Reading a nanobody interface through its substitutions

The starting design is a 118-residue nanobody set against caspase recruitment domain-containing protein 8, isoform X5, from Silurus asotus. All structures here are computed, and outcomes reflect predicted interface quality rather than measured affinity.

Target: MFIYLSAADFVDKHRDILIQKVSSVMEIADGLLSKEMINDELYSTIRAAATSPEKMRILYTNCLTFRAVKEEYYTILKKKNPHLVDKLENGSSNA

Starting design: EVQLQASGGGLVQPGGSLRLSCAASGIILSSFVNSWYRQAPGKQREVVATIIRSGLPMYQDSVEGRFTISRDMAKNTVYLQMNSLKPEDTAVYFCNAERDYPRTLNYWGQGTQVTVSS

Backbone model:
């Protein structure tokens, strides 16, 4: 076993915390759209959702179909929320 | 008139291979995001593989390592090479071409049946 998870495993493992903590959902959606990893229909659906947690649920349910998309999501998440990602990657070993 | 014609389906034994083709007329496939979807009886249609305009392929976890999406720009055709086929791959397969800019366009081919059975 290694000290850390792969990017795809990380975003899957921490789904519940990320849904509740990430407020920058549209920044994630912007990045995925620009790389054609989601289409305009999904992007608009995310934008129309009333709350950040609901936007994040749509992301997890509808957008993270492919491992490549999970990897890009992690990349954007680490760039935009580095403290949260660092906390989750290291926090489980800290108690 | 835009047409996407999917072909190459058939009956194959487990472990076998098939190559699906989606030939397009009326559009240039490489200016679109191209996907293969499948639908098994009683299930929702699901995306299997996508190739974006830059050429980056993306795969559903259950097919990664076994299926390869590619395209031939000279023939205006998208392919799905399916290796190591399993009974759970049995479905009708559809090709799709989608573009959001300058306006939303979404085209579907007719299905081609893939059956994997002993």
């Amino acid at each position: 076993m290694f000290i850390y998870l792969s990017a795809a495993d990380f975003v899957d493992k921490h789904r519940d915390i990320l849904i509740q903590k990430v407020s920058s959902v549209m920044e994630i959606a912007d990045g995925l759209l620009s790389k054609e990893m989601i289409n305009d229909e999904l992007y608009s659906t995310i934008r129309a959702a009333a709350t950040s947690p609901e936007k994040m649920r749509i992301l997890y349910t509808n957008c993270l179909t492919f491992r490549a998309v999970k990897e890009e999501y992690y990349t954007i998440l680490k760039k935009k929320n580095p403290h949260l990602v660092d906390k989750l990657e290291n926090g489980s070993s800290n108690a | 008139e835009v047409q996407l014609q999917a072909s190459g389906g058939g009956l194959v034994q487990p472990g076998g291979s098939l190559r699906l083709s989606c030939a397009a007329s009326g559009i240039i496939l490489s200016s679109f995001v191209n996907s293969w979807y499948r639908q098994a009886p009683g299930k929702q249609r699901e995306v299997v593989a996508t190739i974006i305009r830059s050429g980056l392929p993306m795969y559903q976890d259950s097919v990664e390592g076994r299926f390869t999406i590619s395209r031939d720009m000279a023939k205006n055709t998208v392919y799905l090479q399916m290796n190591s086929l399993k009974p759970e791959d049995t479905a009708v397969y559809f090709c799709n071409a989608e573009r959001d800019y300058p306006r939303t366009l979404n085209y579907w081919g007719q299905g081609t049946q893939v059956t994997v059975s002993s």

Numbering runs sequentially along each chain, without an antibody scheme. Residues belong to the nanobody unless marked as the target's.

The nanobody sits mainly on two target loops. V33 in CDR1 and I52 and R53 in CDR2 surround target E36, with R53 adding a salt bridge and a backbone hydrogen bond. Framework V47 meets target T65 and F66, while in CDR2, T50 touches target F66 and M58 lies against target M37, F66 and A68. In CDR3, E98 hydrogen-bonds to target N39, and D100 to the backbone of target D40, despite their like charges.

Each trial is compared with the template, the best design so far.

Trial 1. What does M58->D + E98->L do?

Result: Binding is predicted to diminish sharply, and the starting design stays. No reliable pose emerges. Aspartate plausibly suits the hydrophobic patch at target M37, F66 and A68 poorly, and leucine cannot keep the side-chain hydrogen bond to target N39.

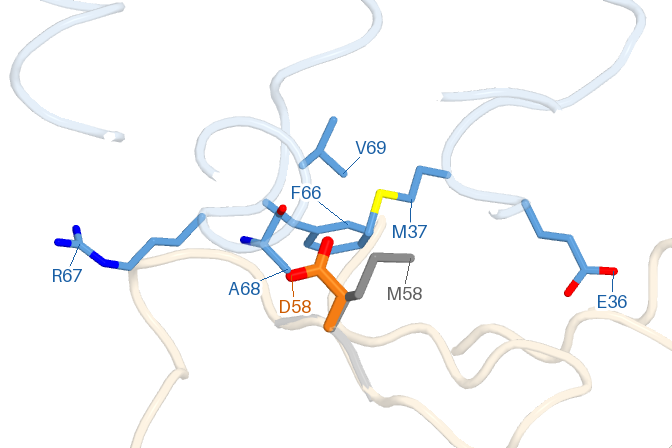
M58->D laid onto the template's pose near target M37, F66 and A68, with the old side chain gray, the new one orange and target residues blue. Only one of the repeated predictions is pictured each time, with dashes for its possible hydrogen bonds; the text goes by what most predictions agree on, which may be fewer bonds.

Trial 2. How does V33->F + D100->L fare?

Result: This is expected to be a much weaker binder, and it is dropped. Its placement is uncertain. Phenylalanine may crowd target E36 where valine fits, and leucine changes the contact with target D40, but their effects cannot be separated.

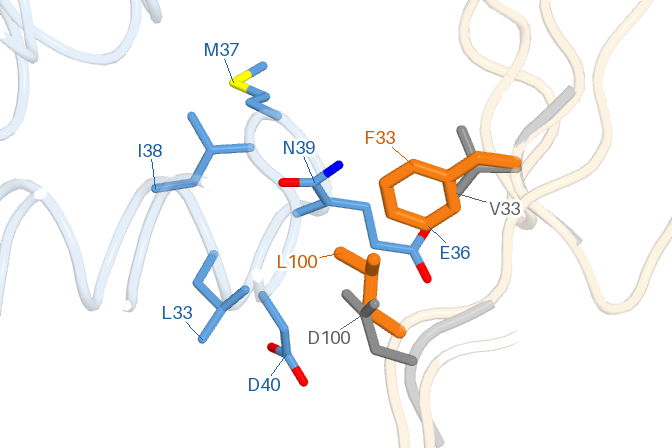
V33->F + D100->L laid onto the template's pose near target E36 and D40.

Trial 3. What follows from E98->Y + N106->H in CDR3?

Result: The pair is predicted to boost binding and becomes the template. Y98 rests against target N39 without glutamate's hydrogen bond, and framework D61 gains a salt bridge to target K70. Position 106 makes no lasting contact either way. Replacing an acid with a broad ring near target D40 may help, though that substitution is not isolated.

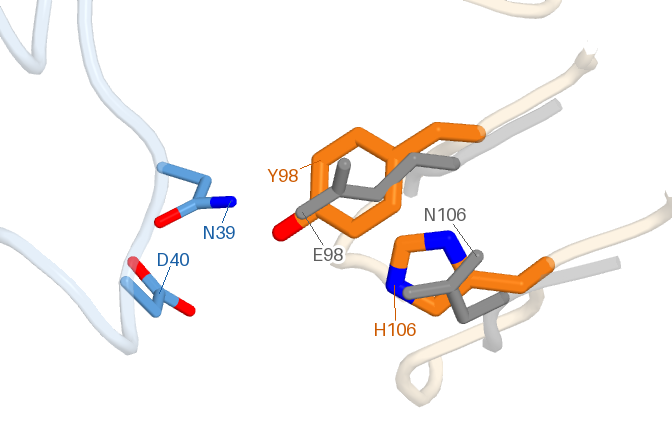
E98->Y + N106->H, with target N39 and D40.

Trial 4. What happens with I52->L + Y98->V?

Result: The pair is expected to hurt badly and is discarded. The model finds no dependable pose. Leucine moves the branch point of the side chain touching target E36, and valine may be too short to cover target N39 as tyrosine does.

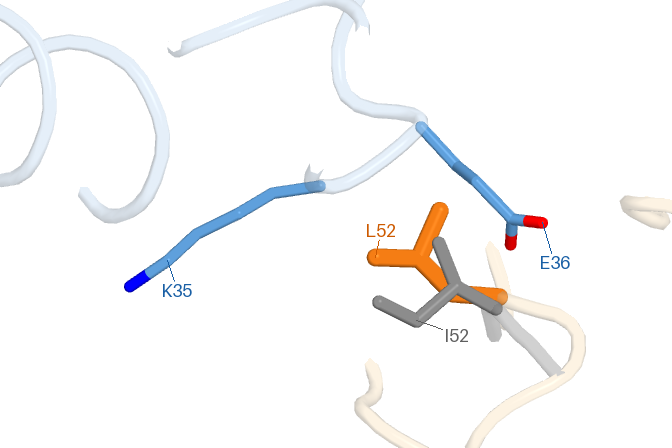
I52->L beside target K35 and E36.

Trial 5. What about Y59->A in CDR2 + R99->K in CDR3?

Result: A stronger binder is expected, and both substitutions carry forward. Position 59 only grazes target T65, F66 and R67 before and after, and position 99 has no persistent contact. Framework Q60, however, now lies against target T65 and F66 and hydrogen-bonds to the threonine, while T50 leaves target F66. Removing the ring may let this stretch settle differently.

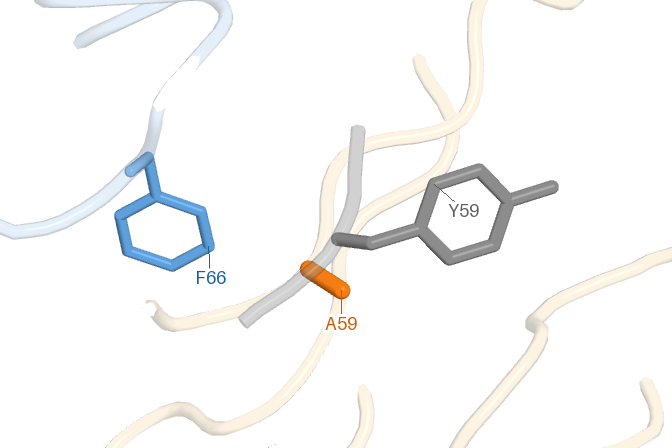
Y59->A near target F66.

Trial 6. How does the template respond to V33->M + A59->H?

Result: Predicted binding falls steeply, so the template stands. The complex cannot be placed with confidence. Methionine lengthens the side chain beside target E36, and histidine returns a ring to position 59; either might disturb the fit.

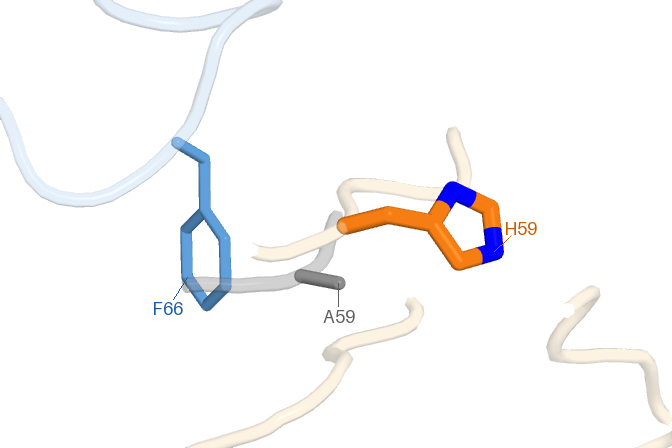
A59->H near target F66.

Trial 7. What comes of M58->L + Y98->S?

Result: This variant is expected to bind far more weakly and is set aside. It has no trustworthy pose. Leucine is hydrophobic but may lack methionine's flexible reach across target M37, F66 and A68. Serine removes the tyrosine that, in this template, touches target N39 and hydrogen-bonds to the backbone of target D40.

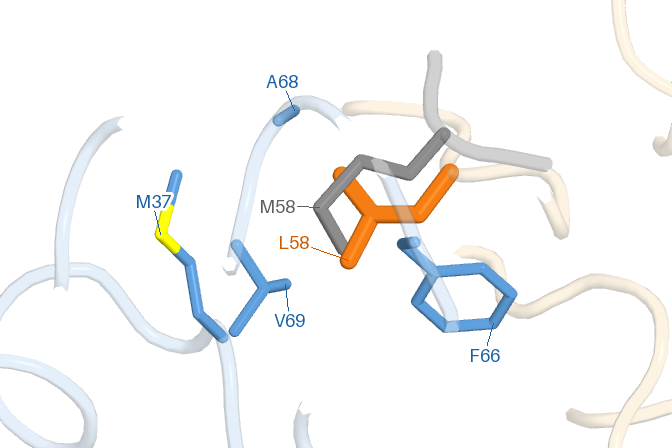
M58->L among target M37, F66, A68 and V69.

Trial 8. What is the effect of A59->Y + D100->V?

Result: The pair is expected to hurt and is not kept. Valine removes the like-charge pairing with target D40 but only brushes that residue. With tyrosine back at 59, Q60 loses its contacts with target T65 and F66, which V47 and T50 respectively touch again. This reversal supports the idea that a small residue at 59 favors the Q60 contacts.

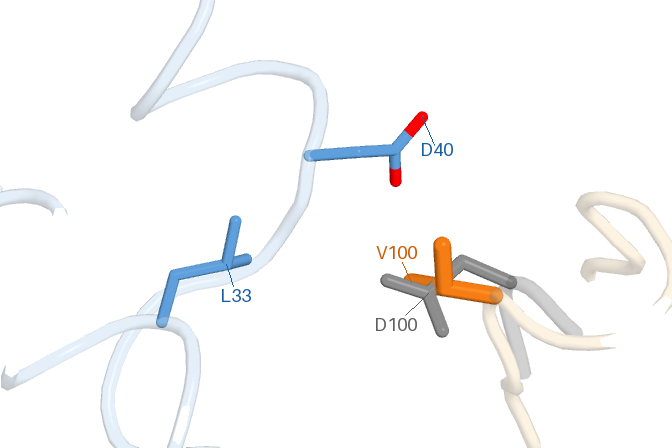
D100->V, with target L33 and D40.

Trial 9. How does L56->F + Y98->L compare?

Result: A large drop in binding is predicted, leaving the template unchanged. No convincing pose remains. L56 in CDR2 only skims target M37, so its contacts explain little. Leucine at 98 lacks both the ring and the hydroxyl that tyrosine offers near target N39 and D40.

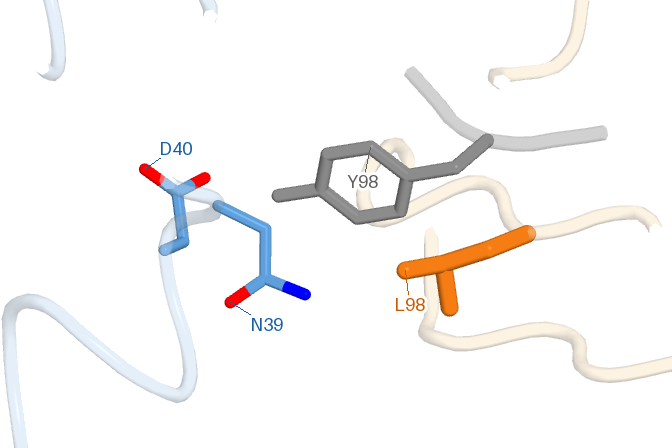
Y98->L beside target N39 and D40.

Trial 10. What does I52->L + R53->W do in CDR2?

Result: It is expected to be a far weaker binder and goes no further. The modelled pose is unreliable. Both positions touch target E36 in the template, and tryptophan cannot replace arginine's salt bridge. Leucine at 52 also appeared in trial 4, so it may share the responsibility.

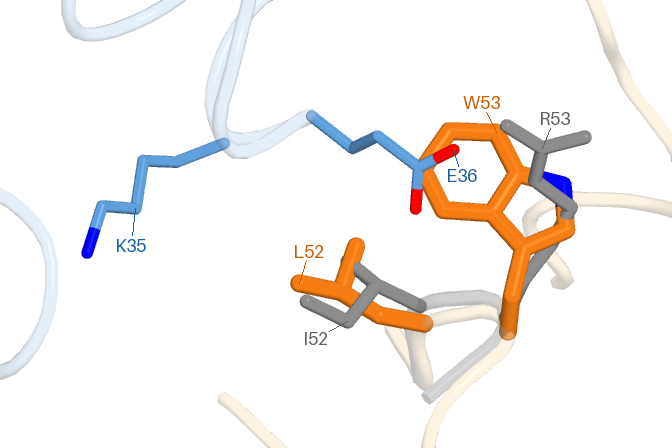
I52->L + R53->W laid onto the template's pose beside target K35 and E36.

Trial 11. What follows from D100->V + P102->D in CDR3?

Result: These substitutions are predicted to boost binding and form the new template. V100 now nestles against target L33 and E36, away from target D40, which D102 only brushes. Y101 gains contact with target L33 and a backbone hydrogen bond to target D40, and R103 also reaches that aspartate. The hydrogen bonds from Q60 to target T65 and from Y98 to target D40 are lost.

Valine made no such contacts in trial 8. Replacing the rigid proline may let the loop rearrange, although the two variants also differ at 59.

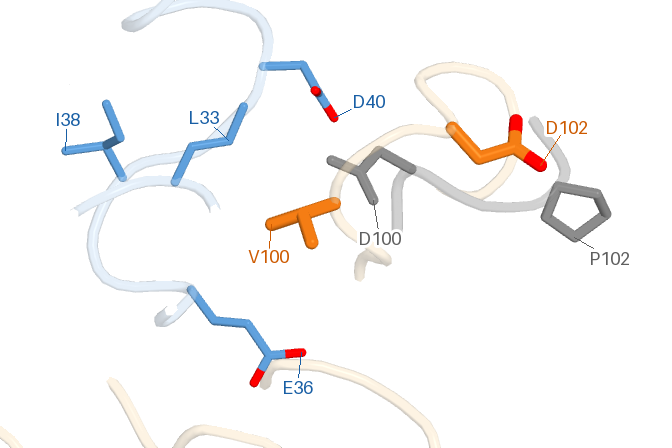
D100->V + P102->D, with target L33, E36, I38 and D40.

Trial 12. How does Y101->D + R103->H fare in the same loop?

Result: Binding is predicted to diminish, so neither is kept. D101 loses tyrosine's hold on target L33 and D40. H103 still touches target D40 and hydrogen-bonds to it, but gives up arginine's bond to target S44. An extra acid probably suits this partly hydrophobic, partly acidic surface poorly.

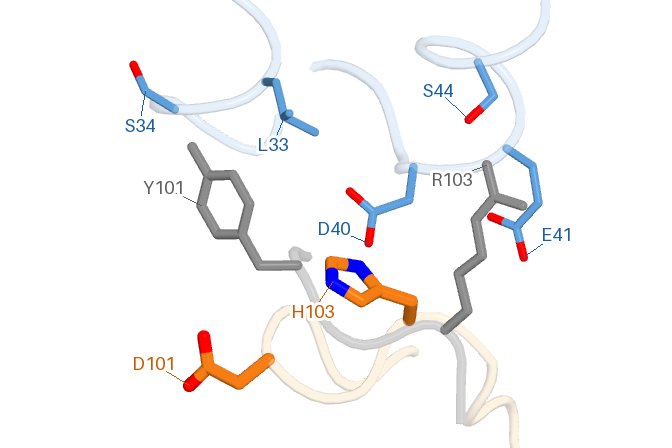
Y101->D + R103->H, with target L33, D40 and S44.

Trial 13. What happens with I52->Q + V100->W?

Result: The pair is expected to hurt greatly and is rejected. Q52 keeps contact with target E36 and hydrogen-bonds to the backbone of target K35, while W100 touches target L33 but no longer target E36. Y101 loses target L33 and D40, and R103 no longer lies against target D40, suggesting that the large ring displaces the loop. New hydrogen bonds from D61 to target R67 and from Y98 to target D40 do not compensate.

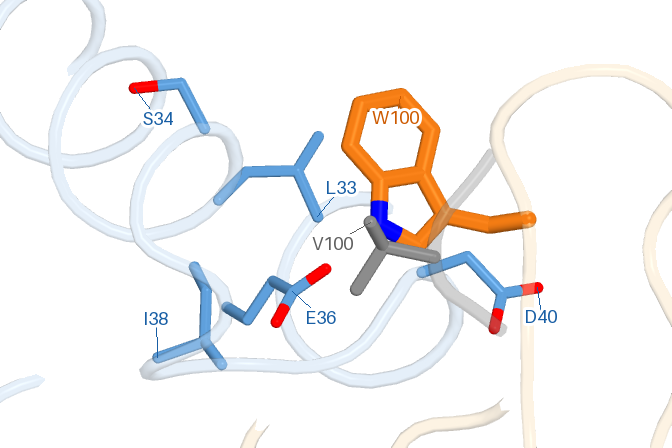
V100->W, with target L33, E36 and D40.

Trial 14. What comes of I52->N + Y101->N?

Result: A weaker binder is expected, and the template holds. N52 touches target E36 and bonds to the backbone of target K35, and Q60 regains its hydrogen bond to target T65. N101 preserves the backbone bond to target D40 but loses target L33. Hydrophobic contact may be worth more here than the added polar bonds.

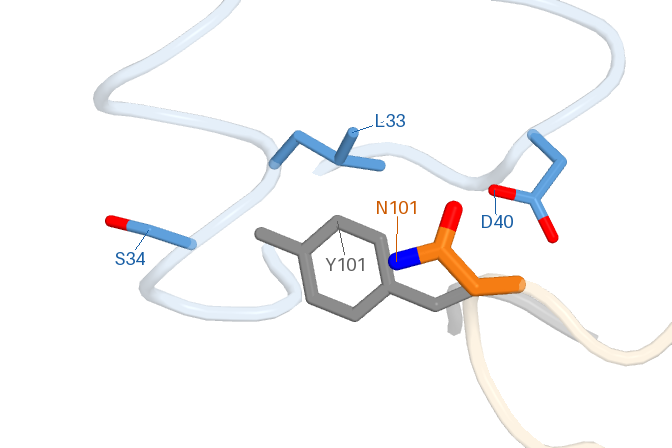
Y101->N near target L33, S34 and D40.

Trial 15. What is the effect of I52->Y + R53->L?

Result: The prediction is for greatly diminished binding, and the pair is dropped. The model cannot settle on a pose. Leucine removes the positive charge facing target E36, while tyrosine may fit less well there than isoleucine.

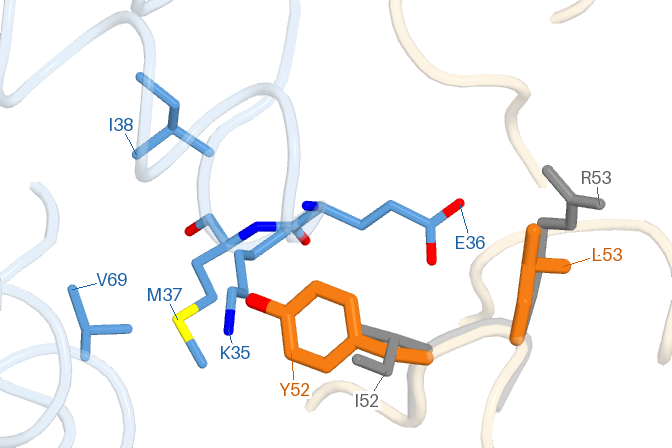
I52->Y + R53->L laid onto the template's pose near target K35, E36 and M37.

Trial 16. How does A59->F + Y98->L compare?

Result: This is expected to be a much weaker binder, so the template stays. L98 only grazes target N39, and F59 makes little contact. As in trial 8, a ring at 59 accompanies Q60 leaving target T65 and F66 and T50 returning to target F66. Gains elsewhere, including a backbone hydrogen bond from V100 to target D40 and contact between R103 and target E41, fall short.

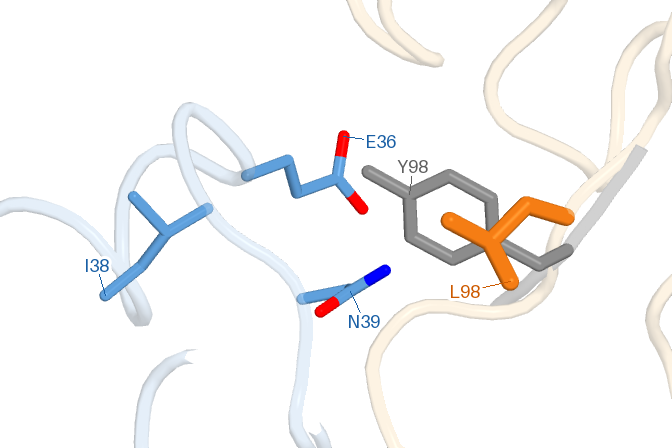
Y98->L, with target E36, I38 and N39.

The best design comes from trial 11 and carries Y59->A + E98->Y + R99->K + D100->V + P102->D + N106->H. It is expected to be a much stronger binder than the starting design, and its interface is modelled with confidence.

Final design: EVQLQASGGGLVQPGGSLRLSCAASGIILSSFVNSWYRQAPGKQREVVATIIRSGLPMAQDSVEGRFTISRDMAKNTVYLQMNSLKPEDTAVYFCNAYKVYDRTLHYWGQGTQVTVSS

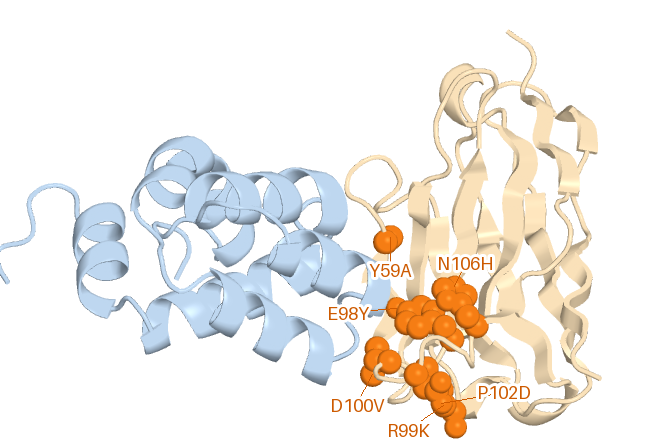
The whole final complex, with the target pale blue, the nanobody pale orange and side chains that differ from the start as orange spheres.

What does this target want from a binder? Because substitutions come in pairs, preferences at single positions remain inferences. Around target E36, the predictions favor compact, branched V33 and I52 alongside positively charged R53. They favor flexible, hydrophobic M58 across target M37, F66 and A68, and a small residue at 59 with Q60 against target T65 and F66. The framework also contributes salt bridges, from D61 to target K70 and from E64 to target R67, though neither position is varied.

In CDR3, they favor tyrosine at 98 over target N39, valine at 100 and tyrosine at 101 against target L33, and arginine at 103 reaching target D40 and S44, with aspartate replacing proline at 102. They disfavor larger side chains at 33, rings at 59, smaller residues at 98, tryptophan at 100, loss of the charge at 53, and trading hydrophobic side chains at 52 or 101 for polar ones, even when new hydrogen bonds appear.